User: What do the starting design and its target look like, and how do they fit together?

The target, a GFA family protein from a Verrucomicrobiota bacterium: MEIAGGCLCGGTRYVLKVAPFSLVDCHCHDCRRSCGAPCVTWGSVRRADLIIGGREPRKVAHAGRIRSFAACCGTHLFFEESSDSETIDVTIASLDDPAPFAPQKVIWLEDKLPWVVIDQSLPSFPRSSAEGESKKNKTEKVKKSYKGSNGIEK

The starting design, a 67-residue minibinder: NEEEERENDAANLIVLKVLFKVYGIEMSEEEIKAFLEWLKEKGKPFGSPDYFKELLKEFREFLKERQ

Structure prediction before any mutation:
Amino acid sequence: MEIAGGCLCGGTRYVLKVAPFSLVDCHCHDCRRSCGAPCVTWGSVRRADLIIGGREPRKVAHAGRIRSFAACCGTHLFFEESSDSETIDVTIASLDDPAPFAPQKVIWLEDKLPWVVIDQSLPSFPRSSAEGESKKNKTEKVKKSYKGSNGIEK
Amino acid sequence: NEEEERENDAANLIVLKVLFKVYGIEMSEEEIKAFLEWLKEKGKPFGSPDYFKELLKEFREFLKERQ
């Protein structure tokens, strides 16, 4: 199954050879600032399953992570924990047909804007989901920002 | 350089093949290569989904005028 995506102007196009996994809505400050949005929906693939065509994206290193933007129009396309990470994240909204790829969990709730409404039925986490807390504990106040608040760590 | 351009061309061909397949457009590999060269010659982007069919229509008109 092959899934196409790209930037606003179509100068950068890409293909996922398989359906993305680890579908999340991230509310962290860095995702909000980098996309100019209240949250960002991400999906992961292995690097070998992403093929990029057209204009090479522009990579930006920040806080040890790498964000790729279309050089032609600025669309935020990809996120990498490092230059050699096994997986790469794709902005689900940049797919040609994003509707089938709804987020399955919500992360970085401690950075969520107060006017944003989330799906209460999804597992939710104050920081990354790797920290083990879920939506079942979300009524509890969670500790202040984690050192990894600048990334998408899933 | 020529080696970097060949590597980009290989990735571009793969992406174009998938785009044509996803949108149900029949194109031979030869036609896809010609489309890629035409995009480069005209300085045109691959195009968003909304404009992809128009871009292909323009390419086919271009081919007719050269025959």

Model: All structures and binding changes here are model predictions, not experimental observations. The binder's first helix lies across the target's strands, with Ile14, Val15, Val18 and Leu19 covering a patch formed by target Glu2, Arg13, Val15, Ile51 and Gly53. On that helix, Asn12 hydrogen-bonds to the backbone of target Gly54, Lys21 forms a salt bridge with target Glu2, and Tyr23 hydrogen-bonds to target Asp96.

In a binder loop, Phe46 and Gly47 make backbone hydrogen bonds with target Gly10, and Phe46 also rests against target Arg13, Gly53 and Gly54. Pro49, in the binder's third helix, meets target Arg13 and Asp96.

User: What does V18R+P45N+F46W do in the first round?

Model: It is predicted to impair binding relative to the start, and no reliable pose emerges. Arg18 puts a charge where valine met target Glu2 and Val15, Asn45 frees a proline-constrained loop, and Trp46 enlarges a central contact. Any of these could be responsible.

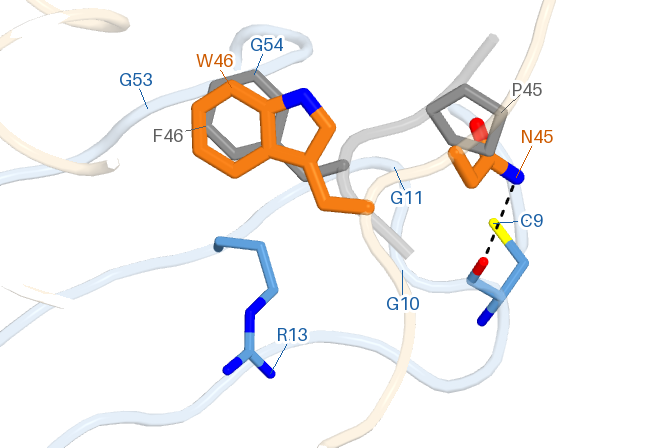
F46W and P45N near target Gly10, Arg13 and Gly53, with old side chains gray, new ones orange and target residues blue. Each close-up shows one of several predicted models, with close polar atoms joined by dashes; some don't hold up in repeat predictions, and the text doesn't count them.

User: And Y23F+P45E+F46I?

Model: This comes out behind in the prediction, with the binder's placement uncertain. Phe23 lacks the hydroxyl that reached target Asp96, while the loop trades a proline for a charge and a flat ring for a branched side chain. Their effects cannot be separated.

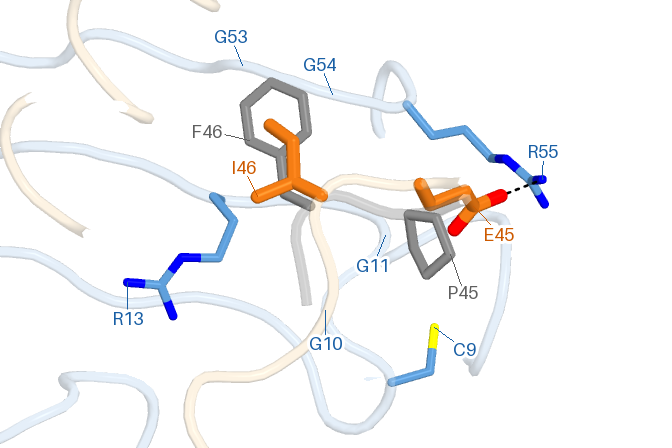
F46I and P45E beside target Gly10, Arg13 and Gly54.

User: How does N12H+V15T+K21Y fare?

Model: It is computed to be unfavorable, and the model cannot settle on a pose. Threonine brings a hydroxyl into binder Val15's largely nonpolar seat, tyrosine cannot keep the salt bridge to target Glu2, and histidine may not reproduce Asn12's hydrogen bond.

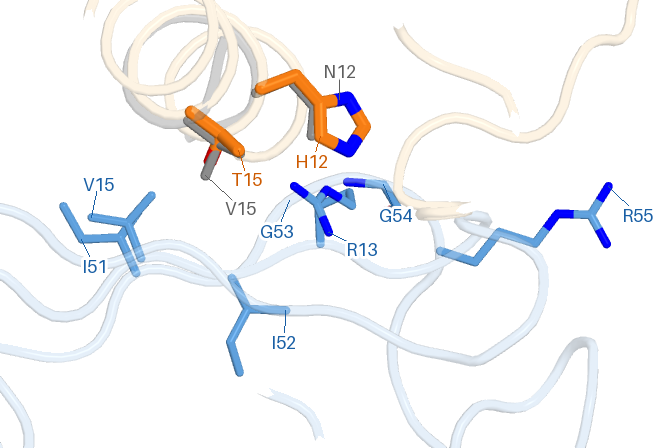
V15T and N12H overlaid on the earlier pose, with target Val15, Ile51 and Gly54.

User: What about G47F?

Model: This mutation is predicted to be damaging, and leaves no dependable pose. Gly47 brings its backbone close to target Gly10, so a ring there may crowd the approach or distort the loop.

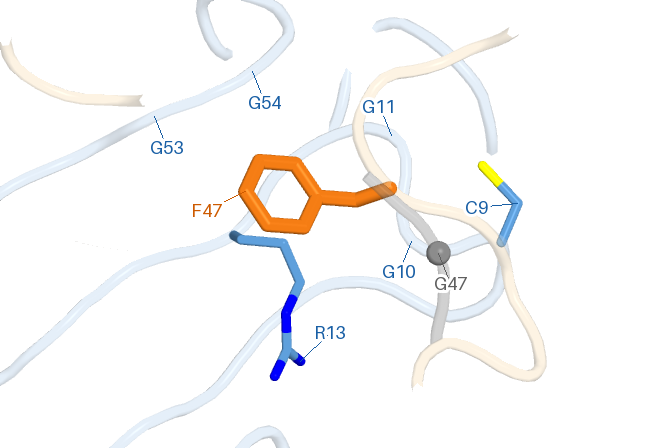
G47F overlaid on the earlier pose, near target Cys9 and Gly10.

User: What happens with A11F+N12S+I14M?

Model: The prediction puts it behind, without a trustworthy placement. Ala11, which only grazed target Ile51 and Ile52, becomes bulky. Ser12 has less reach toward target Gly54, and flexible methionine replaces the isoleucine against target Ile51. No single cause stands out.

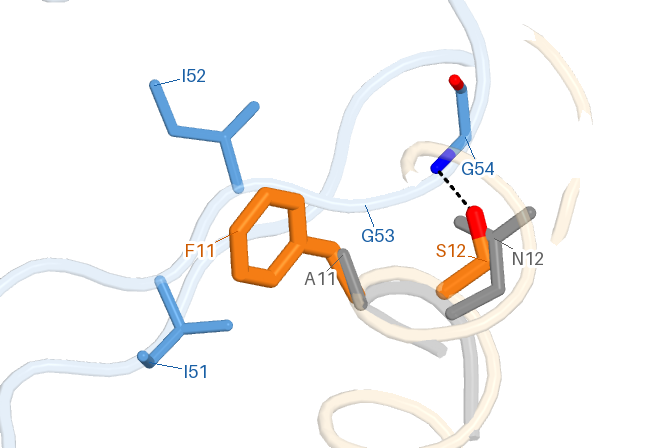
N12S and A11F beside target Ile51, Ile52 and Gly54.

User: And N12H+L19F+F46I?

Model: It is predicted to impair binding severely, and no clear pose is found. Binder Leu19 and Phe46 both lay against target Arg13, so reshaping them along with the Asn12 hydrogen bond may disturb the helix and loop at once.

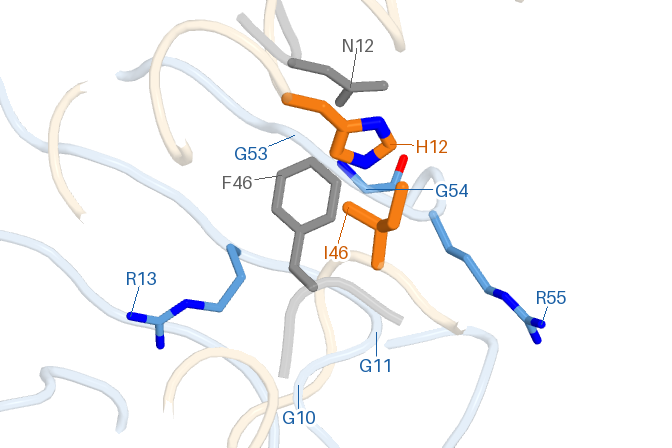
F46I and N12H overlaid on the earlier pose, with target Arg13, Gly53 and Gly54.

User: Where does V18I+K21E+F46N land?

Model: It lands behind in the prediction, with its position unresolved. Ile18 is a modest enlargement, but Glu21 puts a like charge where lysine paired with target Glu2, and Asn46 gives up a broad nonpolar surface. Either of the latter is a plausible cost.

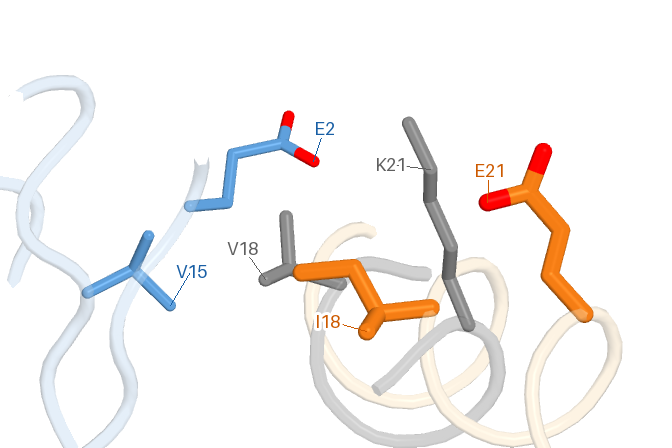
V18I and K21E overlaid on the earlier pose, near target Glu2 and Val15.

User: What does A11K do?

Model: It is predicted to improve binding and becomes the running best. Where alanine only grazed the surface, Lys11 lies against target Ile51, probably using its hydrocarbon stem while its charge stays in water. The gain comes even though binder Val15 loses contact with target Gly53, and binder Pro49 with target Arg13.

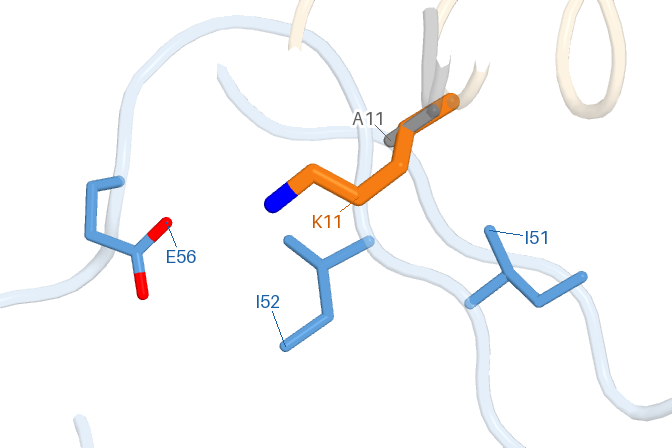
A11K with target Ile51, Ile52 and Glu56.

User: On that design, what about N12L+V15E+Y23E?

Model: It is computed to be strongly unfavorable, with no credible pose. Leucine's side chain cannot hydrogen-bond to target Gly54, binder Glu15 would bury a charge near target Val15 and Ile51, and Glu23 could repel target Asp96.

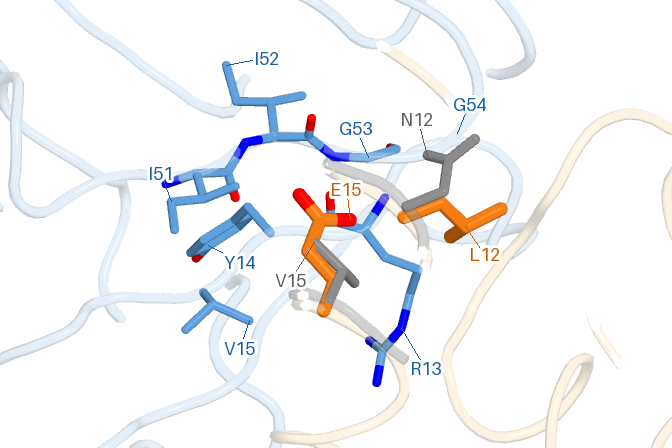
V15E and N12L overlaid on the earlier pose, with target Arg13, Val15, Ile51 and Gly54.

User: And N12T+Y23K+G47E?

Model: This comes out far behind in the prediction, and the docking is uncertain. The mutations replace residues that hydrogen-bonded to target Gly54, Asp96 and Gly10. Lys23 could in principle pair with that aspartate, but shorter Thr12 and the added bulk of Glu47 may outweigh any benefit.

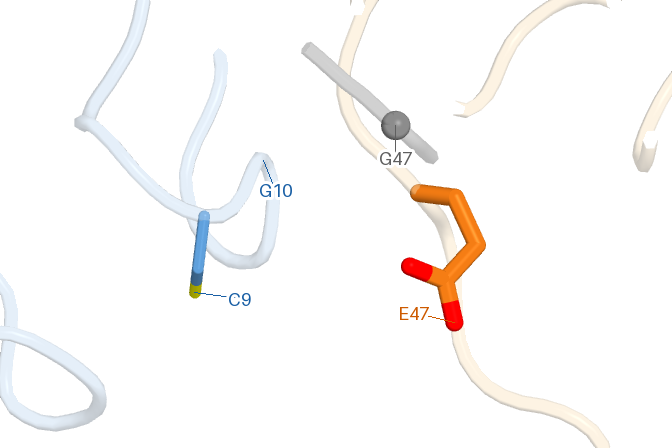
G47E near target Cys9 and Gly10.

User: How does K11L compare?

Model: It is predicted to impair binding. Leucine only skims target Ile51 and Ile52, much as alanine did, so lysine's firmer contact is lost. Reach and flexibility seem to matter more here than hydrophobicity.

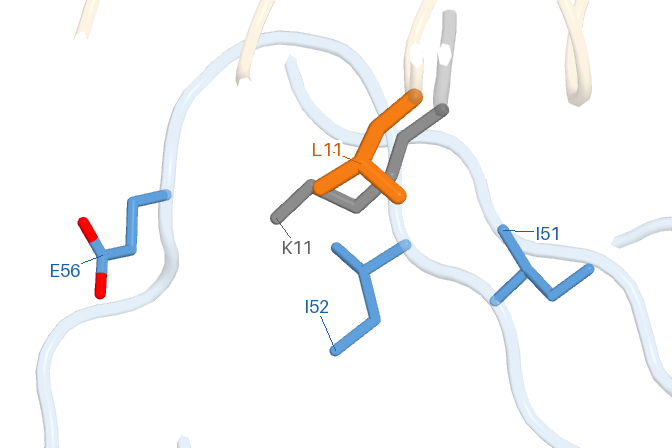
K11L with target Ile51, Ile52 and Glu56.

User: What about G47N?

Model: It is predicted to be highly damaging. Asn47 keeps the backbone hydrogen bond to target Gly10, so the contacts do not explain the drop. Since phenylalanine and the variant carrying glutamate also fall behind, the loop may need glycine's small size or backbone freedom.

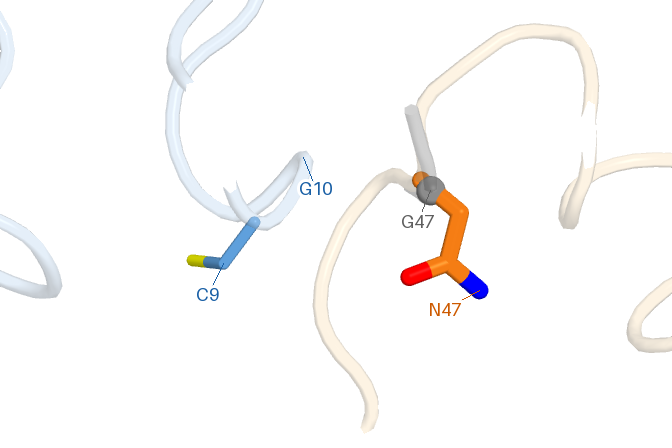
G47N near target Cys9 and Gly10.

User: What comes of L19M+V22N+E26P?

Model: The set is computed to be favorable and becomes the running best. Met19 keeps leucine's contact with target Arg13. Asn22 brushes target Glu2 and Ala4 as valine did, and now Met1 too. Pro26 has no lasting target contact, though it may stiffen its loop. Binder Tyr23 loses its hydrogen bond to target Asp96, and the contacts offer no clear reason for the gain.

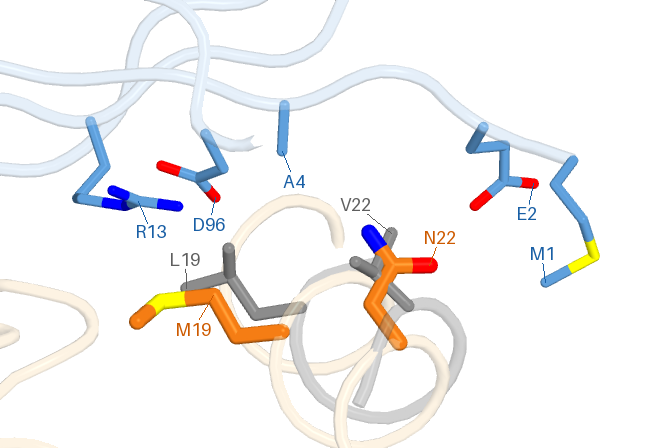
V22N and L19M with target Met1, Glu2, Ala4 and Arg13.

User: And N8Q+E37Q+Y51Q?

Model: This is predicted to be advantageous and takes over as the running best. Gln8, longer than asparagine, reaches a new hydrogen bond to the backbone of target Ile52. Gln37, in the second helix, stays off the target, while binder Gln51, in the third, now lightly touches target Cys9 and Gly10. The new bond may help, but this round does not isolate it.

In this design, binder Asn22 also sits against target Met1 and Glu2 and hydrogen-bonds to the latter's backbone, and binder Val15 again meets target Gly53.

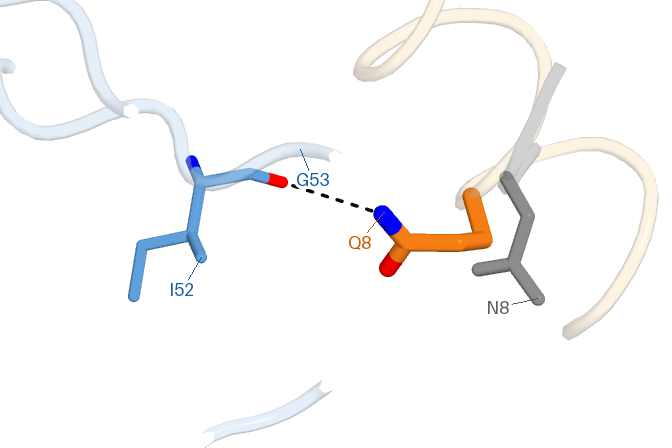
N8Q beside target Ile52 and Gly53.

User: What does E7A+F46L+S48G do?

Model: It is predicted to be tolerated, about level with the running best, which stays. Leu46 still covers target Arg13, Gly53 and Gly54 but loses the backbone bond to target Gly10. Position 7 remains off the target, and Gly48, like serine, only brushes it. Binder Val15 slips from target Ile51 and Gly53, and Asn22 loses its hydrogen bond, at no evident net cost.

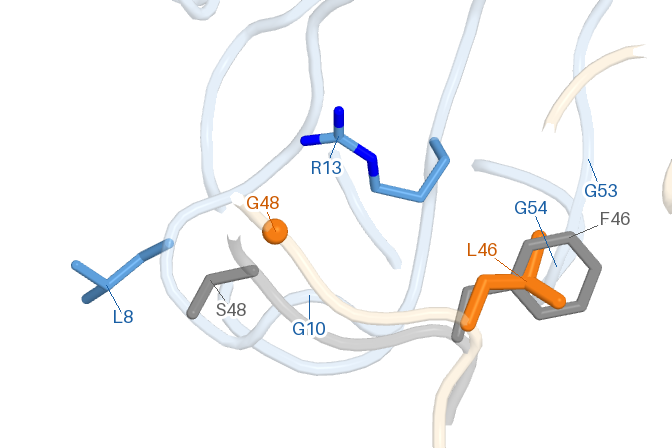
F46L and S48G with target Gly10, Arg13 and Gly53.

User: And F46L alone?

Model: It is computed to be roughly neutral and is not carried forward. Leucine covers the same target residues, suggesting that an aromatic ring is not essential. Its backbone bond to target Gly10 goes, as do binder Gln8's hydrogen bond and binder Val15's contacts with target Ile51 and Gly53. A new bond from binder Gly47's backbone to target Arg13 may partly compensate.

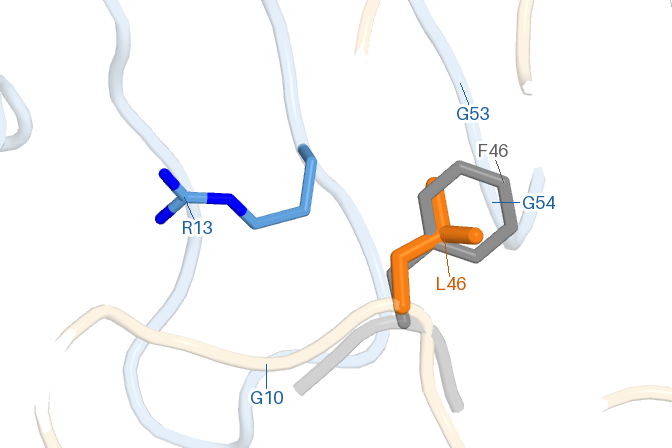
F46L with target Gly10, Arg13, Gly53 and Gly54.

User: How does N12E+K21Y+P49E fare?

Model: The prediction puts it far behind. Glu12 keeps the bond to target Gly54 and adds contact with target Gly53, but Tyr21 gives up the salt bridge to target Glu2. Glu49 loses proline's contact with target Asp96, perhaps through charge repulsion. Binder Gln8's hydrogen bond and the contact between the two chains' Val15 residues also vanish, so the cost may be shared.

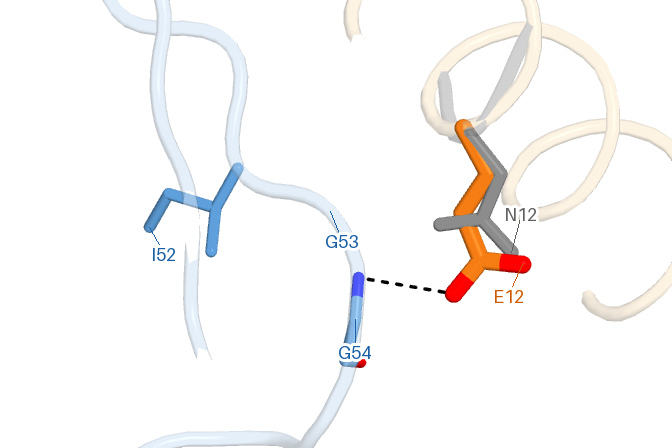
N12E beside target Ile52, Gly53 and Gly54.

User: What about M19I+N22M+P49T?

Model: It is computed to be unfavorable. Ile19 still meets target Arg13, but Met22 shifts to target Ala4, abandoning asparagine's contacts with target Met1 and Glu2, including the hydrogen bond. Thr49 trades contact with target Asp96 for a hydrogen bond to target Arg13. Binder Tyr23 regains its bond to target Asp96, while Phe46 picks up target Gly11 but loses its backbone bond to target Gly10. The new contacts apparently do not repay the losses.

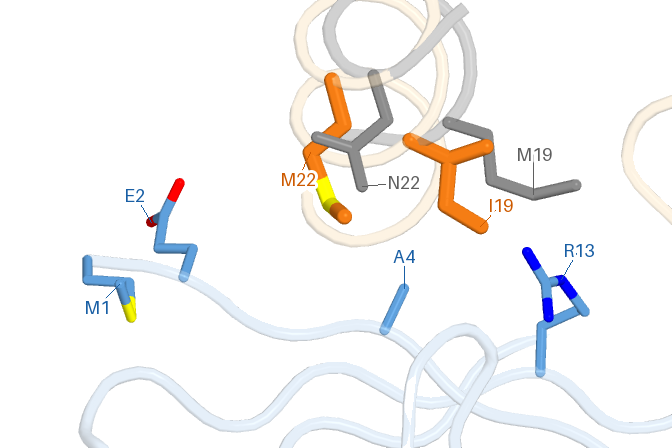
N22M and M19I with target Met1, Glu2, Ala4 and Arg13.

User: Which design is best overall?

Model: The one carrying N8Q+A11K+L19M+V22N+E26P+E37Q+Y51Q. It comes out far ahead of the start in the prediction, with a confidently modelled interface.

Its sequence: NEEEEREQDAKNLIVLKVMFKNYGIPMSEEEIKAFLQWLKEKGKPFGSPDQFKELLKEFREFLKERQ

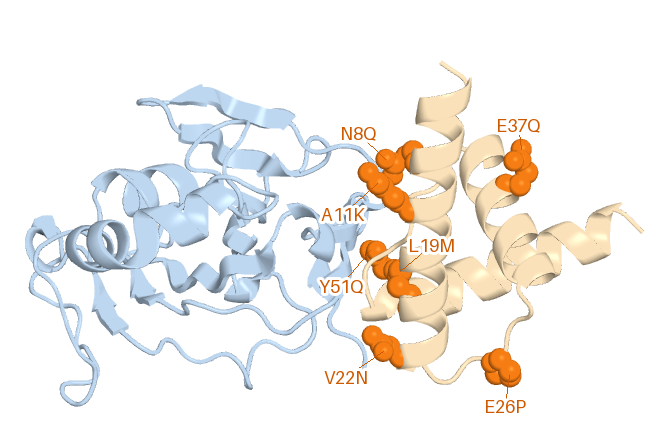
The whole final complex, with the target pale blue, the binder pale orange and side chains that differ from the start as orange spheres.

User: So what does this target want from a binder?

Model: The predictions favor a helix with nonpolar side chains at binder positions 14, 15, 18 and 19, covering target Ile51, Val15 and Arg13, and a long, flexible lysine at 11 reaching Ile51. Around that core, the best design uses Gln8, Asn12 and Asn22 to hydrogen-bond to the target backbone at Ile52, Gly54 and Glu2, and Lys21 to pair with Glu2's charge. Most of these preferences rest on combined mutations, so they are tentative.

In the binder loop, the predictions favor glycine at 47 against target Gly10, and phenylalanine or leucine at 46, followed by Pro49 against target Asp96. Binder Tyr23's hydrogen bond appears dispensable. The clearest things to avoid are replacing Gly47 and putting leucine at 11. Less certainly, the predictions also disfavor polar residues at binder position 15, losing the positive charge at 21, and acidic side chains facing target Glu2 or Asp96.